Biochemist: The target is ENN01_01685, a UPF0250 protein from Halothiobacillus, or possibly one domain of it. Its sequence is: MTHSLPTCPLEGSDRKKLLTFPCLFPVKIMGKATETFEAQIRALVHEHVPGLTEEDFVVRASAKGSYLAITVKFEAQSQEQLDALYMALTSHPDVEMCL

The starting binder is a nanobody, numbered sequentially rather than by an antibody scheme: DVQLVESGGGLVQAGGSLRVSCAASGRTSSLRTMGWFRQAPGKEREFVAAISLKFGETYYADSVKGRFTISRDSAKNTVYLQMNSLKPEDTAVYYCAASKSKTALRPFTDSYYDYWGQGTQVTVSS

Modelled complex:
Amino acid sequence: MTHSLPTCPLEGSDRKKLLTFPCLFPVKIMGKATETFEAQIRALVHEHVPGLTEEDFVVRASAKGSYLAITVKFEAQSQEQLDALYMALTSHPDVEMCL
Amino acid sequence: DVQLVESGGGLVQAGGSLRVSCAASGRTSSLRTMGWFRQAPGKEREFVAAISLKFGETYYADSVKGRFTISRDSAKNTVYLQMNSLKPEDTAVYYCAASKSKTALRPFTDSYYDYWGQGTQVTVSS
Repeated sequence: MTHSLPTCPLEGSDRKKLLTFPCLFPVKIMGKATETFEAQIRALVHEHVPGLTEEDFVVRASAKGSYLAITVKFEAQSQEQLDALYMALTSHPDVEMCL
Repeated sequence: DVQLVESGGGLVQAGGSLRVSCAASGRTSSLRTMGWFRQAPGKEREFVAAISLKFGETYYADSVKGRFTISRDSAKNTVYLQMNSLKPEDTAVYYCAASKSKTALRPFTDSYYDYWGQGTQVTVSS
């Protein structure tokens, strides 16, 4: 039996509310398009979010090709999980911004 | 170290348009996000719009989607808020805000922003 998860409120009318877990969380990571960036980000996300596959990641290059945007949706279990993930991602020297 | 100066506020009739600007000066190289908040008399300050300066990602309050457009100068020191189809309930002091944060999880909250402007009055008459 499969149940829909509510999307975590990141935009729109629900932005003042505390997150209720579990929820479906889309994280977007933008950073320098080095040869190793995508692999390093995938590794960091996998360390914090079990059960993801390659299909869960969407990777797009910027118009000039100097930056990558990596999007992953996952079932977030707690604020502690999200905080740890964002701390790891923003500590990476090639990450410019996480959404 | 960073100063934000709004301009372009004024009086406009309902249905009209107005463009406000925010110029950032000082140590602006660390800024990653700029945005707009507004506060009407007797109400809490509320989020209006934000834009990431390097990537151009935009964020809007539901109440302004489709009517307001945030944009940035290519030099990344000035942001604009184009306000169309204005309503009396858009009347407020509009504040520019800027953040150094690498994360935009909460671009909608006051605590996300490190720097604030003095505000510019927008009045929409019926």

Where does it sit?

Structural biologist: Against the target's strand residues around Met30 and Met97, the helix bearing Tyr86, and the stretch from Leu10 to Arg15. All structures and binding outcomes here are computed predictions, not assay measurements.

Biochemist: Does replacing the binder's Phe108→Ile, in CDR3, disrupt its association with the target?

Structural biologist: No, predicted association is essentially unaffected. Isoleucine loses the ring's contact with target Leu10 but keeps Glu11 and Arg15, suggesting that a smaller hydrophobic group suffices. The starting design remains the incumbent, our best so far.

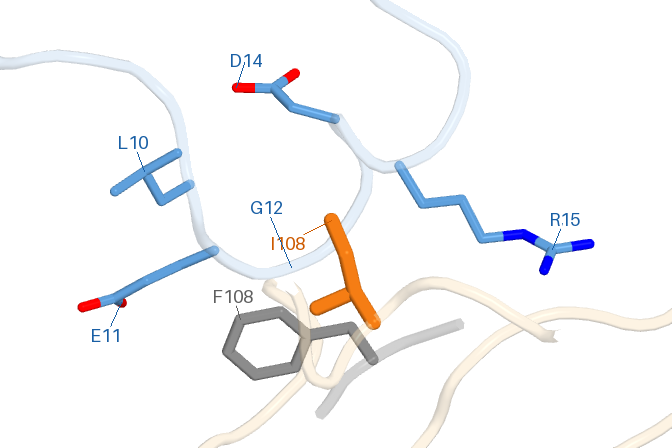
Phe108→Ile near target Leu10, Glu11 and Arg15, with the old side chain gray, the new one orange and target residues blue. The close-ups each come from a single predicted structure, whose polar contacts are dashed; only those that persist from model to model count as bonds in the text.

Biochemist: How would you classify the effect of Thr103→Pro with Phe108→Tyr, both in CDR3?

Structural biologist: Predicted binding is decreased, so neither is kept. Thr103 lies against target Tyr86 in the incumbent, but the variant has no reliable placement. Proline may constrain the loop badly, though the tyrosine could also be responsible.

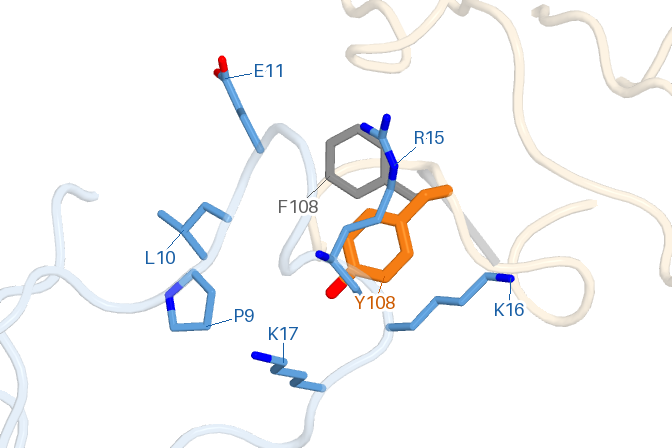
Phe108→Tyr, overlaid on the earlier design's pose, near target Leu10, Glu11 and Arg15.

Biochemist: Does Glu57→Phe in CDR2, with Ala104→Leu in CDR3, reduce affinity?

Structural biologist: No, predicted affinity increases, and this becomes the incumbent. Position 57 trades a salt bridge to target Lys28 for contact with Met30, still touching Leu99. Leu104 adds target Met97 while keeping its Leu99 contact and backbone hydrogen bond to Cys98. Together they plausibly cover this hydrophobic patch better, although binder Ser52 and Phe108 lose some contact.

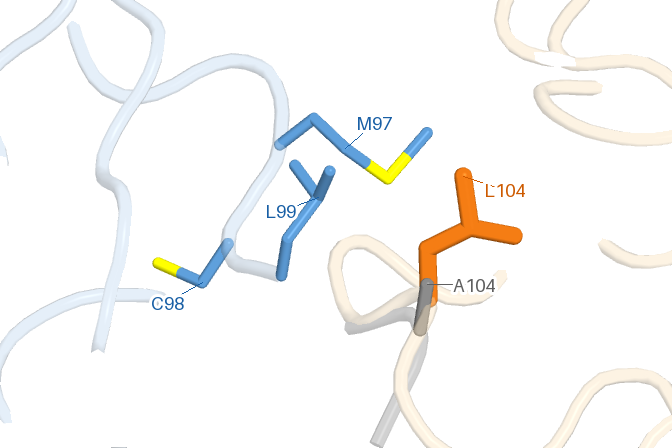
Ala104→Leu beside target Met97, Cys98 and Leu99.

Biochemist: Could Thr109→Gly, in CDR3, cost the binder some grip?

Structural biologist: No, the modelled grip stays about as before, and the incumbent stands. Neither residue steadily touches the target. Binder Arg106 and Phe108 lose their contacts with target Arg15, apparently at little cost.

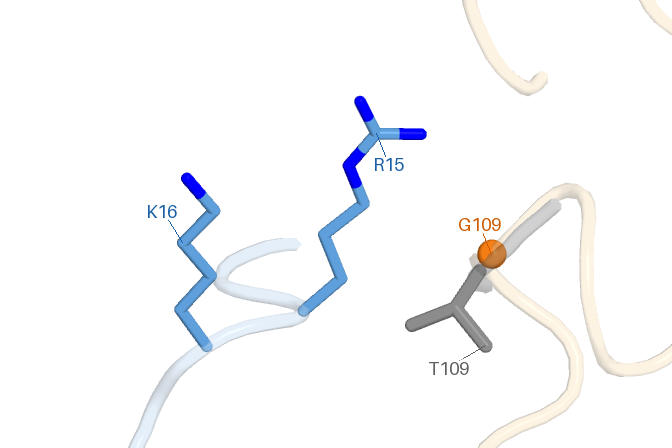
Thr109→Gly near target Arg15 and Lys16.

Biochemist: Is the design with Phe57→Arg and Phe108→Trp a poorer binder than the incumbent?

Structural biologist: Yes, it is predicted to be poorer and is dropped. Arg57 loses target Met30 and may sit uneasily near the positive Lys28. Trp108 shifts from target Gly12 and Arg15 to Leu10 and Glu11. Binder Lys54 also loses its salt bridge to target Glu96. Either replacement could be responsible.

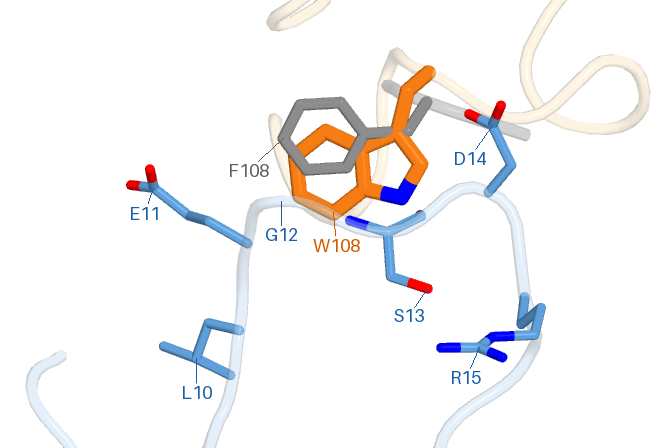
Phe108→Trp beside target Leu10, Glu11, Gly12 and Arg15.

Biochemist: Does Ser52→Tyr with Phe55→Asp, both in CDR2, disrupt association?

Structural biologist: Yes, predicted association is severely disrupted, and both are discarded. No dependable pose emerges. In the incumbent, Ser52 grazes target Met97, while Phe55 rests on Met30, Tyr67, Glu96 and Met97. Aspartate would put negative charge beside Glu96, and tyrosine may crowd position 52.

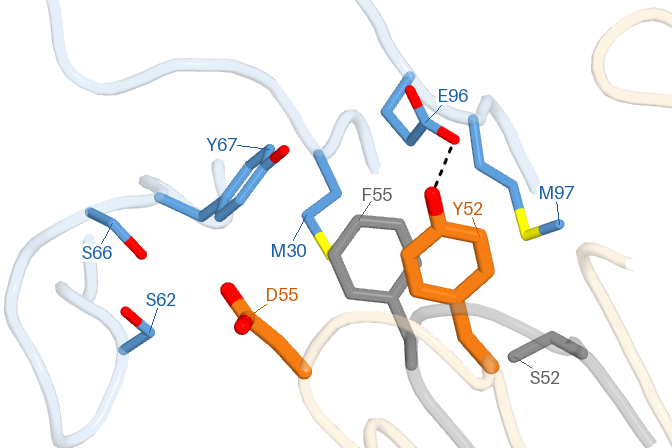
Phe55→Asp and Ser52→Tyr with target Met30, Tyr67, Glu96 and Met97.

Biochemist: How do you classify Thr103→Ser with Pro107→Tyr, in CDR3?

Structural biologist: Predicted binding is increased, making this the incumbent. Ser103 only brushes target Tyr86, where threonine packs against it. Tyr107 hydrogen-bonds to the backbone of target Leu10, whereas proline has no steady contact. Binder Arg106 swaps target Arg15's backbone for a salt bridge with Asp83, and framework Asp62 reaches target Gly12 and Ser13. The loop may be seated better, but neither replacement can take sole credit.

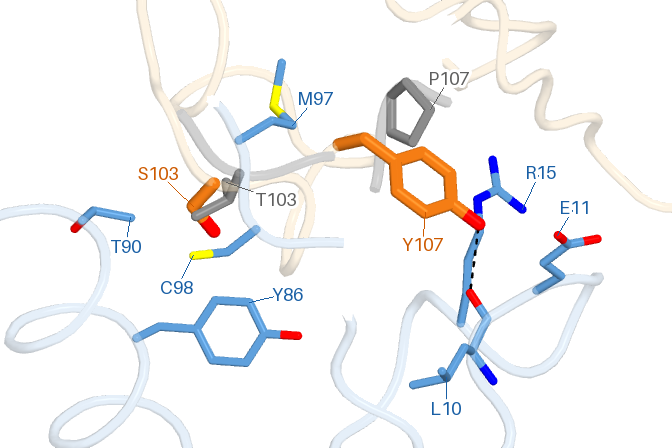
Thr103→Ser and Pro107→Tyr with target Leu10, Tyr86 and Thr90.

Biochemist: Does Leu105→Tyr, in CDR3, reduce affinity?

Structural biologist: Yes, modelled affinity falls, so leucine stays. Tyrosine keeps target Phe25 and Tyr86, adds Leu82, and forms hydrogen bonds with Gln79 and Arg15. Those gains don't explain the decline. Binder Asp62 does approach the like-charged target Asp14, which may offset them.

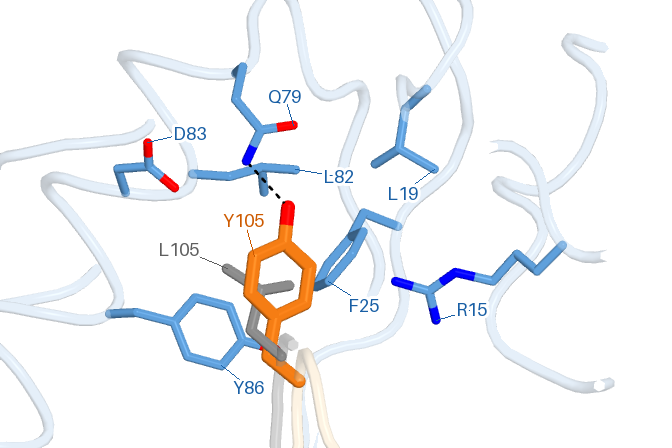
Leu105→Tyr among target Phe25, Gln79, Leu82 and Tyr86.

Biochemist: Could Phe55→Lys with Arg106→Leu cost some grip?

Structural biologist: Yes, the predicted grip loosens greatly, and we keep the incumbent. The variant cannot be placed with confidence. It removes both the ring covering target Met30 and Met97 and the charge pairing with target Asp83, and either loss could matter.

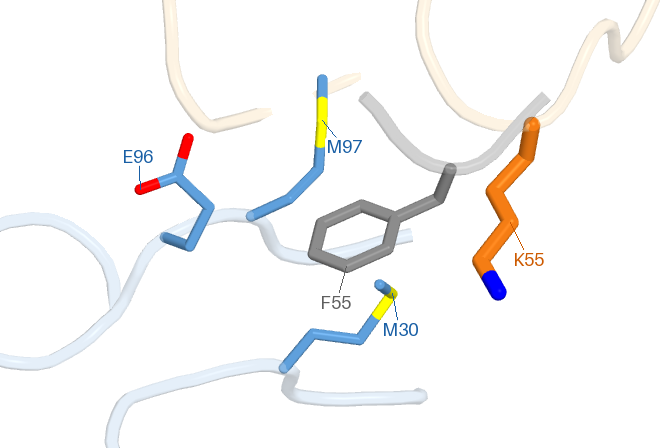
Phe55→Lys near target Met30, Glu96 and Met97.

Biochemist: Is the Ser103→Trp design a poorer binder?

Structural biologist: Yes, poorer by prediction, so serine stays. Tryptophan presses against target Tyr86, which serine only skims, but binder Asp62 loses target Gly12 and Ser13. The bulky ring may shift how the nanobody sits.

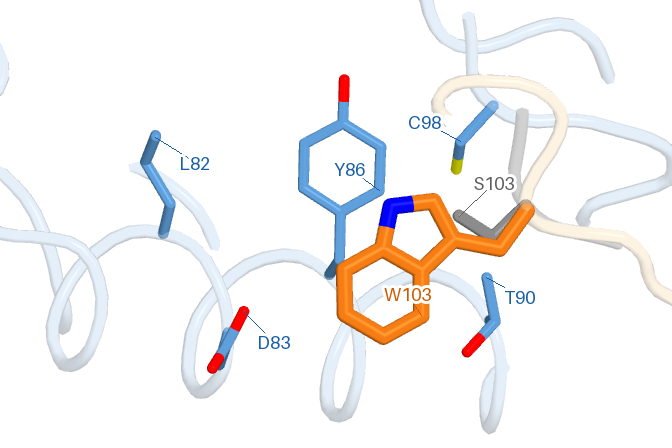
Ser103→Trp beside target Tyr86 and Thr90.

Biochemist: Does Leu104→Phe disrupt association?

Structural biologist: No, computed association is much the same, and leucine is retained. Both residues touch target Met97 and Leu99 and keep the backbone bond to Cys98, so either hydrophobic shape seems to serve.

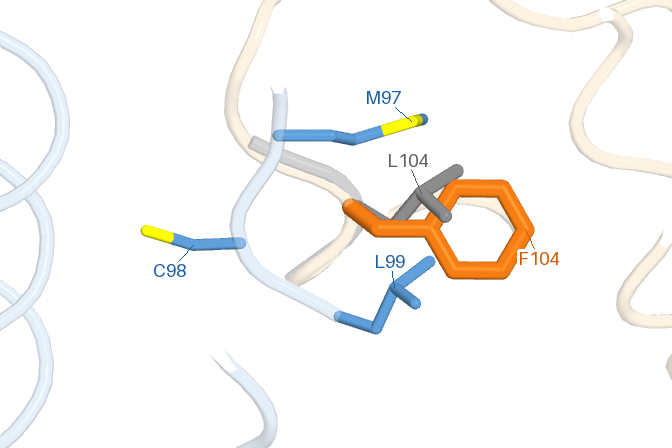
Leu104→Phe against target Met97, Cys98 and Leu99.

Biochemist: How would you classify Phe55→Tyr?

Structural biologist: Predicted binding is decreased, and phenylalanine stays. The ring still meets target Met30, Glu96 and Met97, but binder Lys54 stops packing against Glu96, and binder Asp62 loses target Gly12 and Ser13. The hydroxyl may be awkward to accommodate beside the methionines.

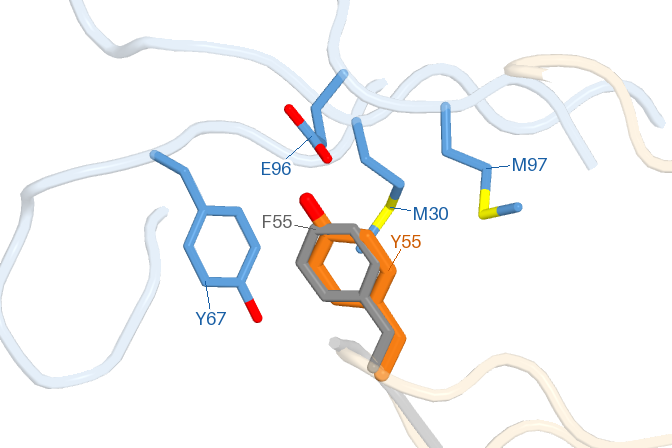
Phe55→Tyr against target Met30, Glu96 and Met97.

Biochemist: Does Phe57→Met with Ser103→Gly reduce affinity?

Structural biologist: Yes, predicted affinity drops, and neither carries forward. Methionine keeps target Leu99, and glycine, like serine, makes only glancing contacts. Further away, binder Asp62 loses target Gly12 and Ser13, and binder Phe108 loses target Arg15. Added flexibility at either position might be the cause.

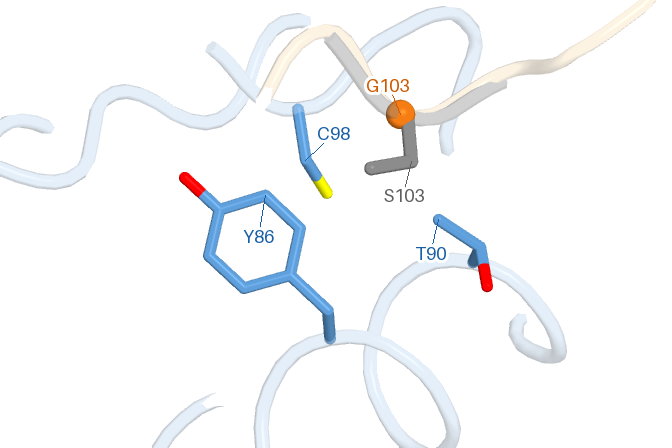
Ser103→Gly near target Tyr86, Thr90 and Cys98.

Biochemist: Could Lys102→Asp with Phe108→Ile, in CDR3, cost some grip?

Structural biologist: Yes, the modelled grip is far weaker, and the pair is dropped. There is no trustworthy pose. The incumbent's Lys102 lies along target Thr90, Val95 and Glu96 and hydrogen-bonds to the backbone at His92, Val95 and Cys98. Short, negative aspartate cannot replace an amine that donates to carbonyls. Since Ile108 is tolerated in the starting design, Asp102 is the likelier cause.

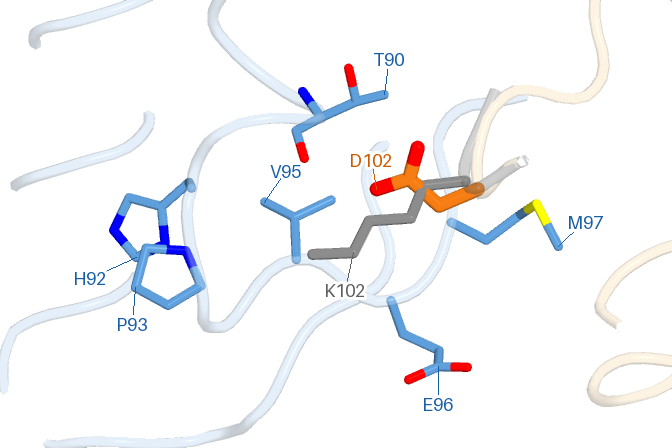
Lys102→Asp, overlaid on the earlier design's pose, near target Thr90, His92, Val95 and Glu96.

Biochemist: Is the Ser52→Thr design a poorer binder?

Structural biologist: No, it is predicted to bind better and becomes the incumbent. Serine has no steady contact, whereas threonine packs against target Met97, and binder Phe57 regains target Met30. The extra methyl group probably fills a small gap.

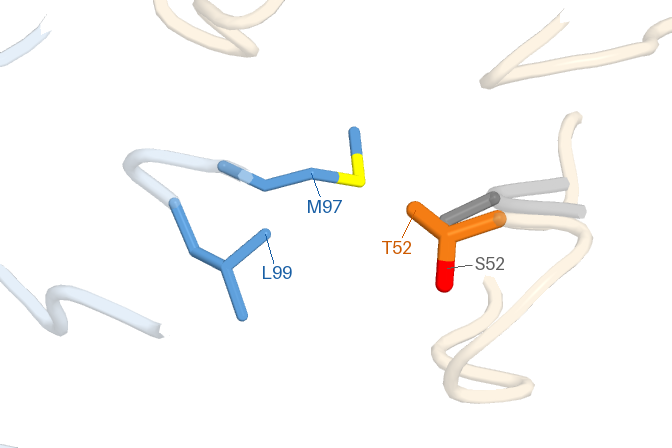
Ser52→Thr beside target Met97 and Leu99.

Biochemist: Does Thr52→Phe disrupt association?

Structural biologist: Yes, predicted association suffers badly, so threonine stays. The ring still touches target Met97, but binder Lys54 loses its salt bridge to target Glu96. The space seems too small for a ring, which may displace CDR2.

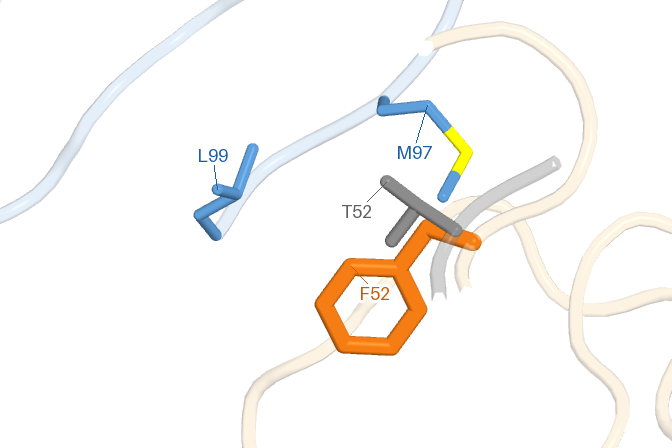
Thr52→Phe beside target Met97 and Leu99.

Biochemist: How do you classify Leu104→Gly with Leu105→Phe?

Structural biologist: Computed binding is decreased, and both leucines stay. Glycine keeps the backbone bond to target Cys98 but gives up Met97 and Leu99. Phe105 adds target Leu10 and Leu99 to Phe25 and Tyr86, while binder Arg106 loses target Asp83. New contacts elsewhere, including binder Asp110 pairing with target Arg15, apparently fail to compensate.

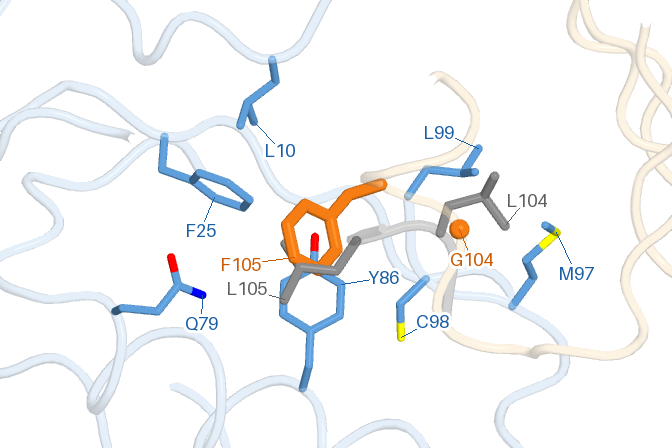
Leu104→Gly and Leu105→Phe with target Phe25, Tyr86, Met97 and Leu99.

Biochemist: Does Thr52→Ser with Ser111→Asp, the latter in CDR3, reduce affinity?

Structural biologist: Yes, predicted affinity declines, and the incumbent holds. Serine scarcely reaches target Met97, and binder Phe57 loses target Met30. Position 111 has no steady contact either way. This fits the methyl group's earlier benefit, though the new charge could contribute.

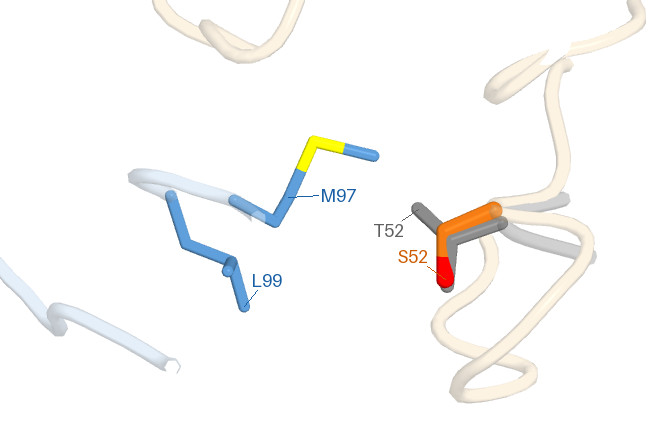
Thr52→Ser beside target Met97 and Leu99.

Biochemist: Could Phe57→Tyr with Leu105→Tyr cost some grip?

Structural biologist: Yes, the predicted grip loosens, so neither is adopted. Tyr57 keeps target Leu99 but loses Met30. Tyr105 keeps target Phe25 and Tyr86 but loses the backbone bond to Arg15, and binder Arg106 parts from target Asp83. Both hydroxyls may suit these hydrophobic surfaces poorly, but only Tyr105 also appears alone.

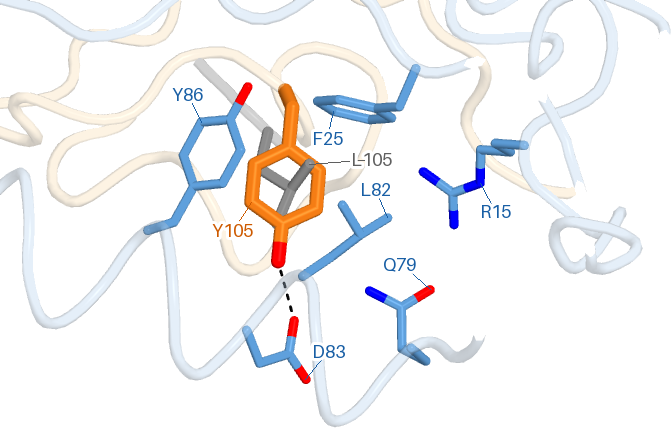
Leu105→Tyr among target Arg15, Phe25, Asp83 and Tyr86.

Biochemist: Which design is best overall?

Structural biologist: The one carrying Ser52→Thr, Glu57→Phe, Thr103→Ser, Ala104→Leu and Pro107→Tyr. It is predicted to bind far better than the start, with a confidently modelled interface. Its sequence is: DVQLVESGGGLVQAGGSLRVSCAASGRTSSLRTMGWFRQAPGKEREFVAAITLKFGFTYYADSVKGRFTISRDSAKNTVYLQMNSLKPEDTAVYYCAASKSKSLLRYFTDSYYDYWGQGTQVTVSS

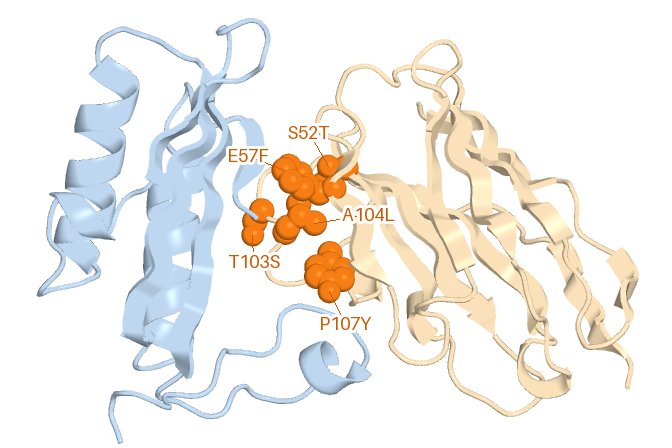
The final complex, with the target pale blue, the binder pale orange and side chains that differ from the start as orange spheres.

Biochemist: What does this target want from a binder?

Structural biologist: The predictions favor hydrophobic cover over target Met30, Met97 and Leu99: phenylalanine at binder positions 55 and 57, leucine or phenylalanine at 104, and compact threonine at 52. Binder Leu105 suits target Phe25 and Tyr86.

Polar contacts surround that core. Binder Lys102 and Leu104 pair with the backbone of target Cys98, and the lysine also reaches the backbone at His92 and Val95. Binder Arg32 and Lys54 form salt bridges with target Glu96, as binder Arg106 does with Asp83. Binder Tyr107, favored together with Ser103, bonds to the backbone of target Leu10, while binder positions 108 and 109 allow some variation.

The predictions disfavor bulky rings at 52 or 103 and tyrosine at 55 or 105. On the evidence of paired replacements, they also argue against charge at 55 or 57, aspartate at 102 and glycine at 104.